Researcher: The target is a PTS EIIB type-2 domain-containing protein: MKQKLIVACGSGVATSQTIASKIASQFEDDGIDFVVEAVDYKSIQNELPSAGIYVYVAQPDEAVLAKADELGIKVFPGIPFLTGMGMAEVYQEIVTVINERG

The starting binder is a nanobody: EVQLVESGGRLVRTGGSLRLSCAASGFNIDEFVYGWFRQAPGKEREVVAAIFGDEDIWWHADFVKGRFTISRDNAKNTVYLQMNSLKPEDTAVYYCAAIELGKDRPNSTKDYWGQGTQVTVSS

Folding the sequences together gives this model.
């Protein structure tokens, strides 16, 4: 697994940066050395090959999901990190994936 | 001051459709994410769908994918949740929320909530 988590949103840079900051802060608190980067969804096809985890904000189209699956990239919803509702569950799944892949 | 007023919740039969409305006021739309949330009896509140500020970008939870559609009308400053193919497990109080993103502190947010509207789906 590549050691990078990307967060992608359309042109709403503040949204993807907010989610990325929350994940990165929690990684820091948990001692997890994993890169978190907010990217523009328009760049998603170019960014996917460099990532191990993709956190979506805008609902990805089928081609993006198919490419993520082909590349072995794990995909998670990002909205729980904005709301706090369901955040712990999604975060724990991400950590489990990171730990399983080393 | 930010204010959110939900409407449209009612009793419908399984397989039915319903549109919820959320009228918003006091907003700078560029700094908010709008969402629909629900809370069934005895359960925690969960996110259903979200739509982003002045952008035509949206998200729906997996449990409603293909059945619910979030949208908005900028002229009316109103966010909608179109609910199709309703099931008894969709029974809940539905809340509209606006989540303010902290521009100067990207790790911070502040939530604004409506009072909720009851949706009941009968067999």
């Amino acid at each position: 697994m590549k050691q990078k988590l990307i967060v992608a949103c359309g042109s709403g840079v503040a949204t993807s940066q907010t989610i990325a900051s929350k994940i990165a802060s929690q990684f820091e608190d948990d001692g997890i050395d994993f890169v978190v980067e907010a990217v523009d969804y328009k760049s998603i096809q170019n960014e996917l090959p460099s990532a191990g985890i993709y956190v979506y904000v805008a609902q990805p189209d089928e081609a993006v999901l198919a490419k993520a699956d082909e590349l072995g990239i794990k995909v998670f919803p990002g909205i729980p990190f904005l709301t706090g509702m369901g955040m712990a569950e999604v975060y724990q799944e991400i950590v489990t994936v990171i730990n399983e892949r080393g | 001051e930010v204010q959110l007023v939900e409407s449209g919740g009612r009793l419908v039969r399984t397989g039915g459709s319903l549109r919820l409305s959320c009228a918003a006021s006091g907003f700078n739309i560029d700094e908010f994410v709008y969402g629909w949330f629900r809370q069934a009896p005895g359960k925690e509140r969960e996110v259903v769908a979200a739509i982003f500020g002045d952008e035509d970008i949206w998200w729906h939870a997996d449990f409603v994918k293909g059945r619910f559609t979030i949208s908005r009308d900028n002229a009316k400053n109103t966010v909608y949740l179109q609910m199709n193919s309703l099931k008894p497990e969709d029974t809940a109080v539905y809340y509209c929320a606006a989540i303010e993103l902290g521009k100067d502190r990207p790790n911070s947010t502040k939530d604004y909530w409506g009072q909720g509207t009851q949706v009941t789906v009968s067999s």

Where do they meet?

Modeller: Numbering each chain sequentially, binder CDR2 lies against target Thr15, Tyr56 to Gln59, and Ile79. CDR3 reaches the target helix spanning Ala14 to Lys22, while framework residues cover target Ile79, Thr83 and Met85. All structures and binding outcomes here are computed, not measured.

Researcher: What do p.Leu101Ile and p.Asn107His do in CDR3?

Modeller: The design is predicted to bind about as well, so the start remains the running best. Leu101 originally contacts target Ala14, Thr15 and Thr18, and Asn107 meets target Ser21 and Lys22. The variant's placement is too uncertain to compare contacts.

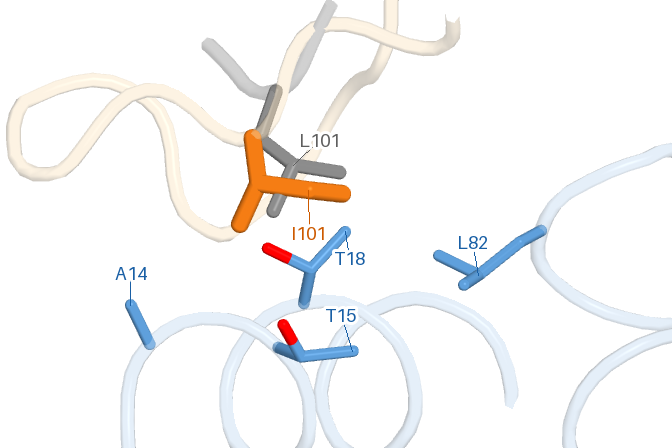
The p.Leu101Ile mutation, old side chain gray and new orange, with target Ala14, Thr15, Thr18 and Leu82 in blue. The close-ups each come from a single predicted structure, whose polar contacts are dashed; the description keeps to bonds found in a majority of the models.

Researcher: And p.Asp30Asn, p.Gly53Pro, p.Asp56Gly and p.Trp58Thr?

Modeller: Together they are predicted to stabilize the complex, and all carry forward. Binder position 58 trades packing and a backbone hydrogen bond with target Gln59 for a light touch on Ala58. Pro53 grazes target Thr15, while positions 30 and 56 make no steady contact. Proline may stiffen CDR2, but the contacts don't explain the gain.

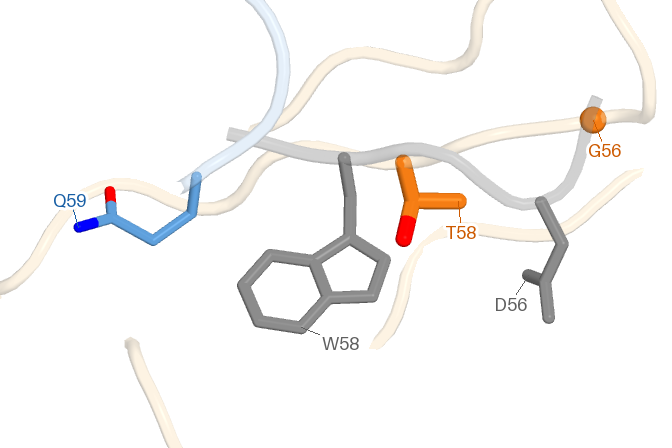
The p.Trp58Thr and p.Asp56Gly mutations, with target Gln59.

Researcher: What about p.Asp54Asn and p.Glu55Thr in CDR2?

Modeller: They are expected to reduce affinity sharply, leaving no reliable pose. In the running best, Asp54 rests against target Gly12, while Glu55 meets target Ser11 and forms a salt bridge with Lys42. Removing both negative charges may weaken attraction there.

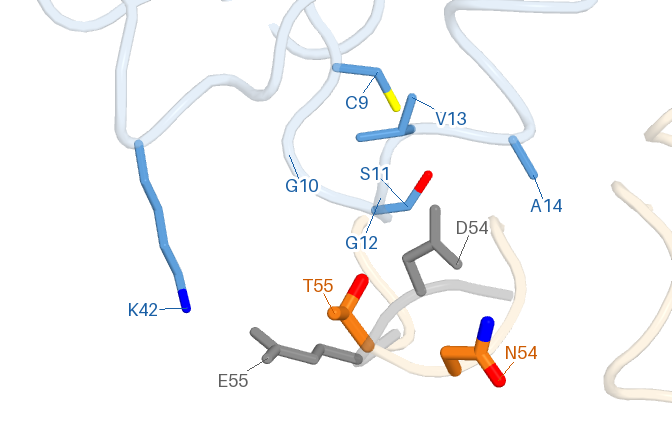
The p.Glu55Thr and p.Asp54Asn mutations, with target Cys9 to Ala14 and Lys42.

Researcher: How do p.Pro53Leu and p.Leu101Gln fare?

Modeller: This design is predicted to bind far worse and cannot be placed confidently. It removes proline's constraint near target Thr15 and puts a polar amide where leucine meets the target helix. Either could be costly.

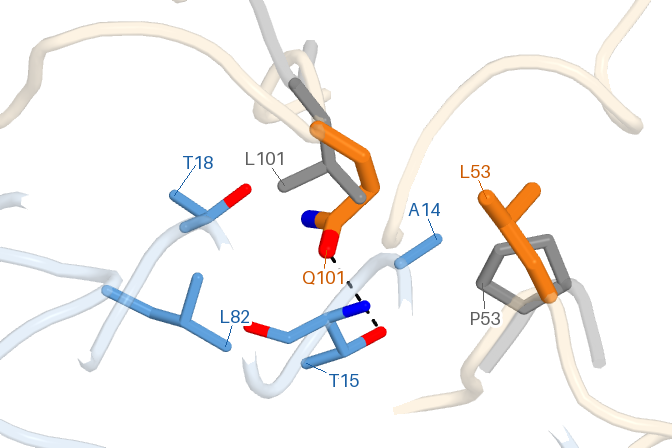
The p.Leu101Gln and p.Pro53Leu mutations, with target Ala14, Thr15, Thr18 and Leu82.

Researcher: And p.Asp54Ser with p.Glu55Ser?

Modeller: The pair is predicted to destabilize the complex greatly, and its pose is uncertain. Serines are polar but cannot replace the salt bridge to target Lys42, again suggesting that charge matters.

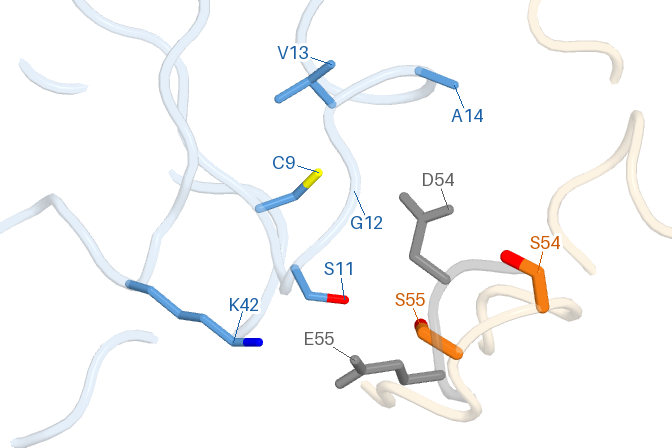
The p.Glu55Ser and p.Asp54Ser variant laid onto the earlier pose, with target Ser11, Gly12 and Lys42.

Researcher: What about p.Val33Ile with p.Asp54Gly?

Modeller: The design is predicted to bind much worse, with no dependable placement. Val33 in CDR1 only brushes target Thr15 and Leu82. Every design replacing Asp54 has suffered, so I suspect its loss beside target Gly12, though none isolates it.

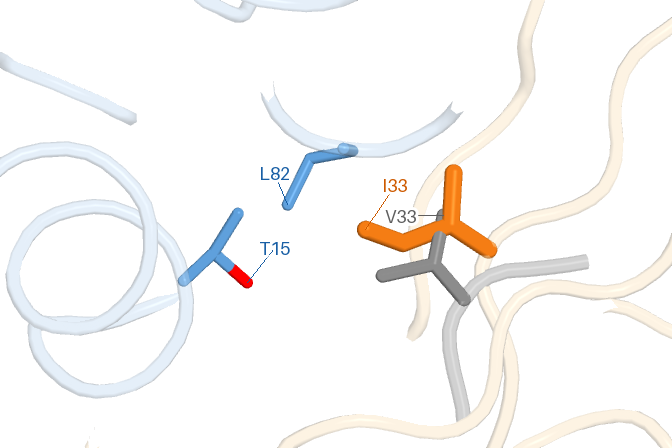
The p.Val33Ile mutation, with target Thr15 and Leu82.

Researcher: What comes of p.Thr58Trp, p.Trp59Glu and p.Pro106Thr?

Modeller: These are expected to reduce affinity. Trp58 now lies against target Tyr56 and Ile79, but position 59 loses target Ile79 and position 106 loses target Ser21. Charged glutamate is probably a poor substitute for tryptophan on that hydrophobic patch.

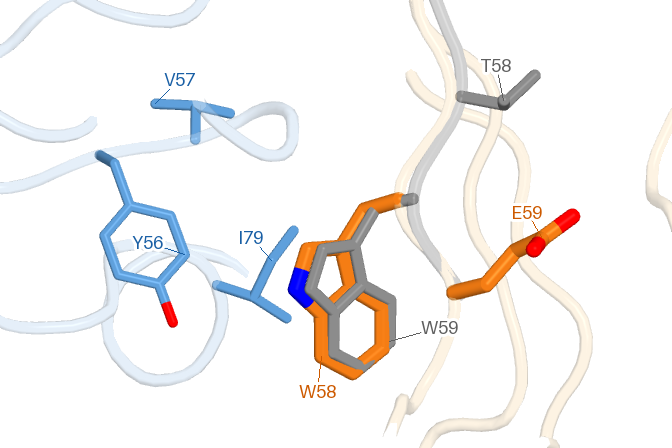
The p.Thr58Trp and p.Trp59Glu mutations, old binder laid onto the new pose, with target Tyr56, Val57 and Ile79.

Researcher: And p.Pro106Ser with p.Asn107Tyr?

Modeller: Expected affinity hardly changes, so neither is kept. Ser106 loosens contact with target Ser21, while Tyr107 retains that residue and exchanges target Lys22 for Ser25. Gains and losses may cancel.

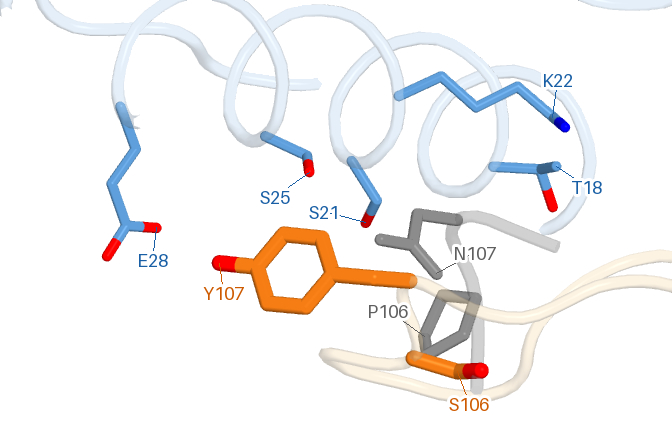
The p.Asn107Tyr and p.Pro106Ser mutations, with target Ser21, Lys22 and Ser25.

Researcher: How about p.Glu55Asp and p.Pro106Tyr?

Modeller: Predicted stability is about the same, and the running best stands. The shorter Asp55 loses the salt bridge to target Lys42. Tyr106 leaves target Ser21 to hydrogen-bond with Glu28, which also gains a salt bridge from binder Arg105, perhaps compensating.

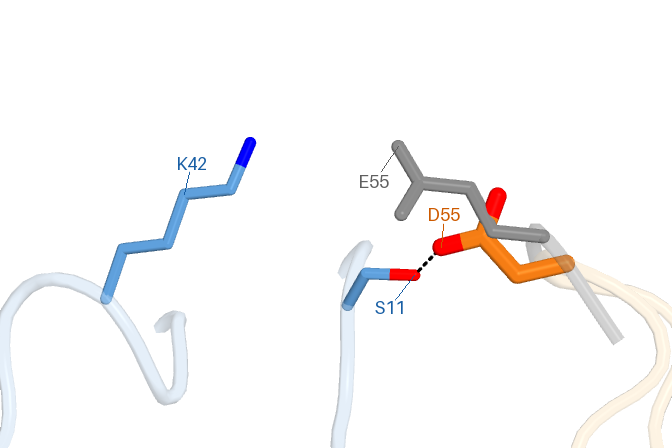
The p.Glu55Asp mutation, with target Ser11 and Lys42.

Researcher: What do p.Asn107His and p.Asp111Phe do?

Modeller: They are expected to enhance affinity, giving a new running best. His107 lets go of target Ser21 and Lys22, but Phe111 settles against target Thr83, which aspartate only grazes. An aromatic ring may suit threonine's methyl group, although neither mutation is tested alone. Binder Asp54 also gains a hydrogen bond to the target's Gly12 backbone.

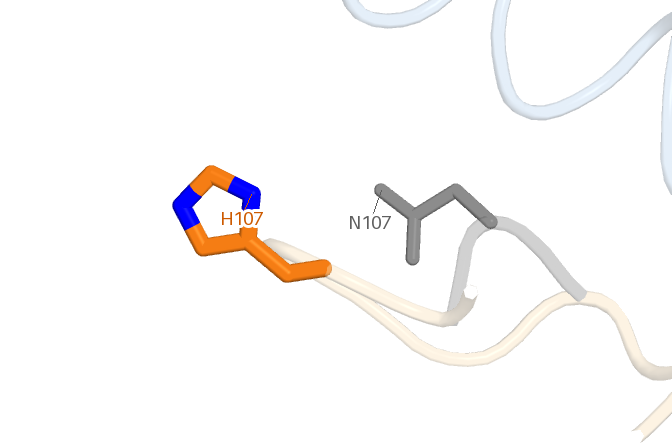
The p.Asn107His mutation, old binder laid onto the new pose, with no target residue near enough to draw.

Researcher: And p.Trp59Pro with p.Leu101Phe?

Modeller: They are predicted to destabilize the complex severely, leaving no trustworthy pose. Proline removes the large ring covering target Ile79 and may distort the backbone, while phenylalanine may crowd target Ala14, Thr15 and Thr18.

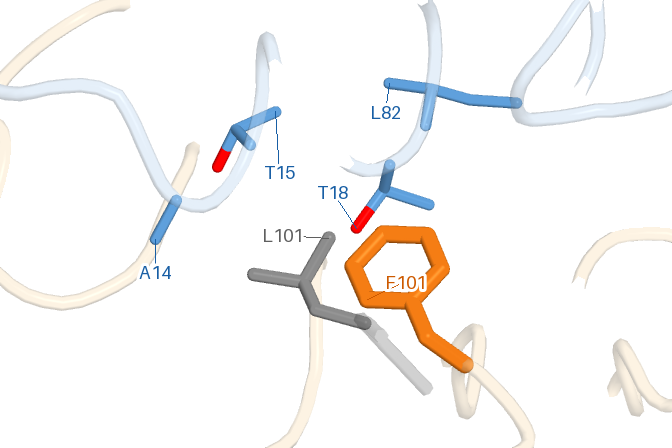
The p.Leu101Phe mutation, with target Ala14, Thr15, Thr18 and Leu82.

Researcher: What about p.Ile57Gly, p.Ile99Leu and p.Thr109Val?

Modeller: This design is predicted to bind better and becomes the running best. Position 57 leaves target Gly10 and skims Ala58, Leu99 keeps target Leu82, and Val109 gives up hydrogen bonds to target Lys22 and the Leu82 backbone. The pose shifts, bringing framework Arg45 and Val47 against target Met85 and Ile79 respectively, which may outweigh those losses.

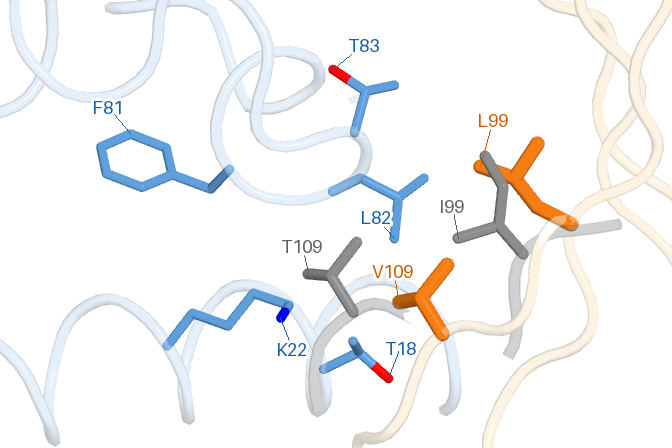
The p.Thr109Val and p.Ile99Leu mutations, with target Thr18, Lys22 and Leu82.

Researcher: How do p.Val33Ile and p.Phe52Met fare?

Modeller: The pair is predicted to stabilize the complex, and both are kept. The larger Ile33 sits more fully against target Thr15. Met52 retains target Val57 but releases Ala58 and Ile79, while binder Ala50 gains target Ile79 and Trp59 gains target Pro80. Flexible methionine may let its neighbours settle. Ile33 evidently need not be harmful, which further implicates the earlier Asp54 loss.

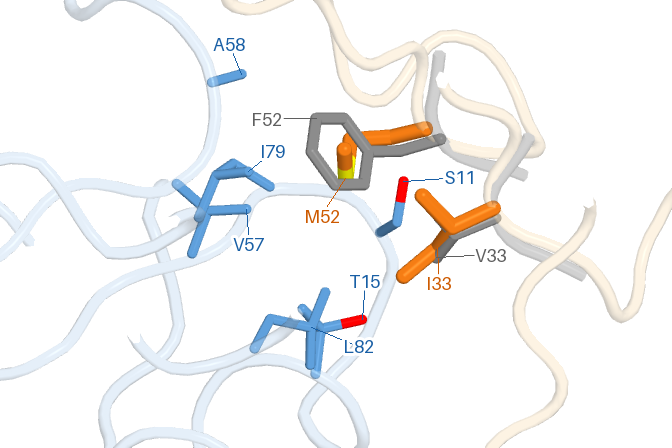
The p.Phe52Met and p.Val33Ile mutations, with target Thr15, Val57, Ala58 and Ile79.

Researcher: And p.Gly56Ala with p.Gly57Leu?

Modeller: Affinity is expected to stay level, so neither carries forward. Leu57 adds packing against target Gly10, Ser11 and Ala58, but position 56 loses its light contacts and Pro53 loses its backbone hydrogen bond to target Ser11, plausibly an even trade.

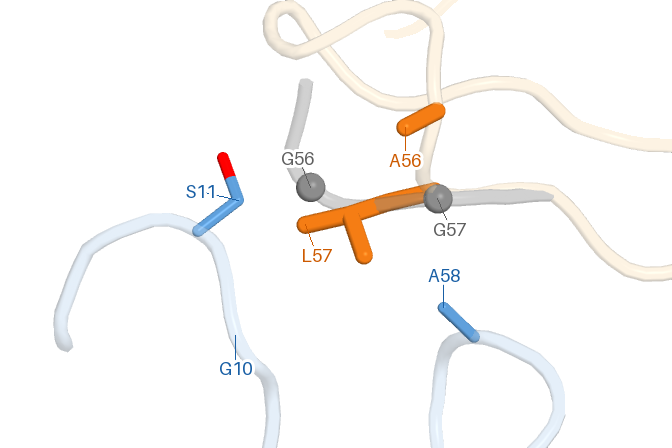
The p.Gly57Leu and p.Gly56Ala mutations, with target Gly10, Ser11 and Ala58.

Researcher: What about p.Thr58Ser and p.Leu101Val?

Modeller: The design is predicted to bind similarly, leaving the running best unchanged. Ser58 preserves the hydrogen bond that Thr58 now makes with target Gln59, which needs only backbone atoms. Val101 contacts target Ala14 and Thr18 instead of Ala14 and Thr15, so a smaller aliphatic residue seems tolerated.

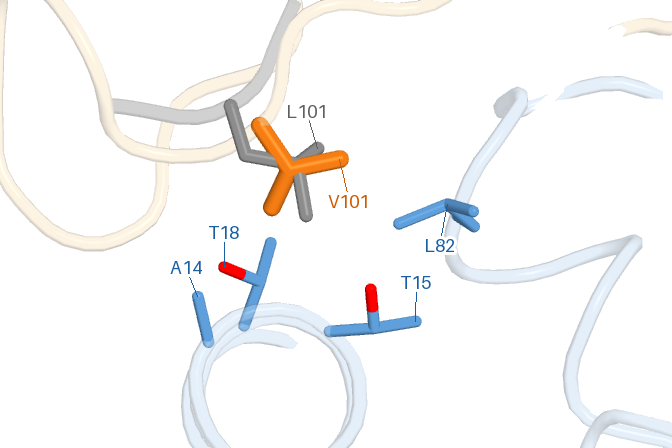
The p.Leu101Val mutation, with target Ala14, Thr15, Thr18 and Leu82.

Researcher: And p.Met52Tyr with p.Trp59Leu?

Modeller: These are expected to reduce affinity greatly. Tyr52 adds target Thr15, Ala58 and a hydrogen bond to the Val57 backbone. However, Leu59 keeps only target Tyr56 and Ile79, losing Pro77 and Pro80, and binder Ile33, Ala50 and Pro53 lose packing. Tyrosine may displace its neighbours while leucine covers too little.

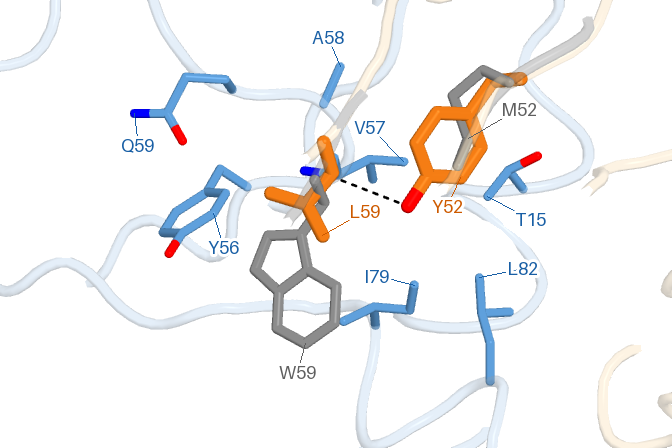
The p.Trp59Leu and p.Met52Tyr mutations, with target Thr15, Tyr56, Val57, Ala58 and Ile79.

Researcher: Which design is best overall?

Modeller: The running best formed by adding p.Val33Ile and p.Phe52Met. It has a confidently modelled interface and is predicted to bind far better than the start: EVQLVESGGRLVRTGGSLRLSCAASGFNINEFIYGWFRQAPGKEREVVAAIMPDEGGTWHADFVKGRFTISRDNAKNTVYLQMNSLKPEDTAVYYCAALELGKDRPHSVKFYWGQGTQVTVSS

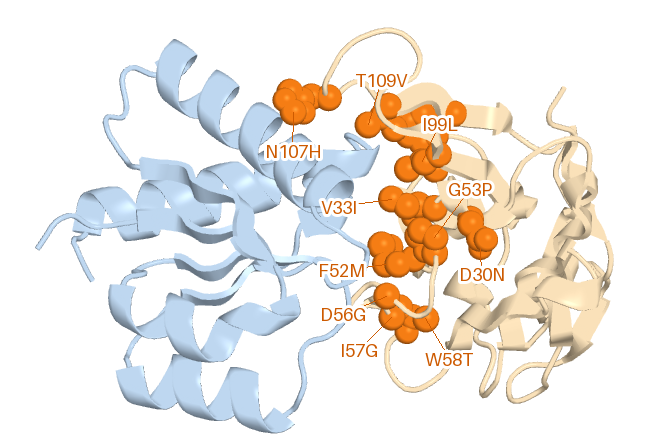
The whole final complex, target pale blue and binder pale orange, with side chains differing from the start as orange spheres.

Researcher: What does this target want from a binder?

Modeller: The predictions favor broad hydrophobic cover. Binder Trp59 spans target Tyr56, Pro77, Ile79 and Pro80, while binder Phe37, Val47, Ala50, Leu99, Phe111 and Trp113 together cover target Ile79, Leu82, Thr83 and Met85. They also favor aliphatic side chains at binder positions 33 and 101 against the target's Ala14 and Thr15, flexible Met52 against target Val57, and a backbone hydrogen bond from position 58 to target Gln59.

Acidic residues at binder positions 54 and 55 appear worth keeping, although neither makes a steady contact in the final model. The predictions disfavor designs that replace Asp54 or Trp59, or put glutamine or phenylalanine at 101. Because the mutations come in groups, each of these preferences remains an inference.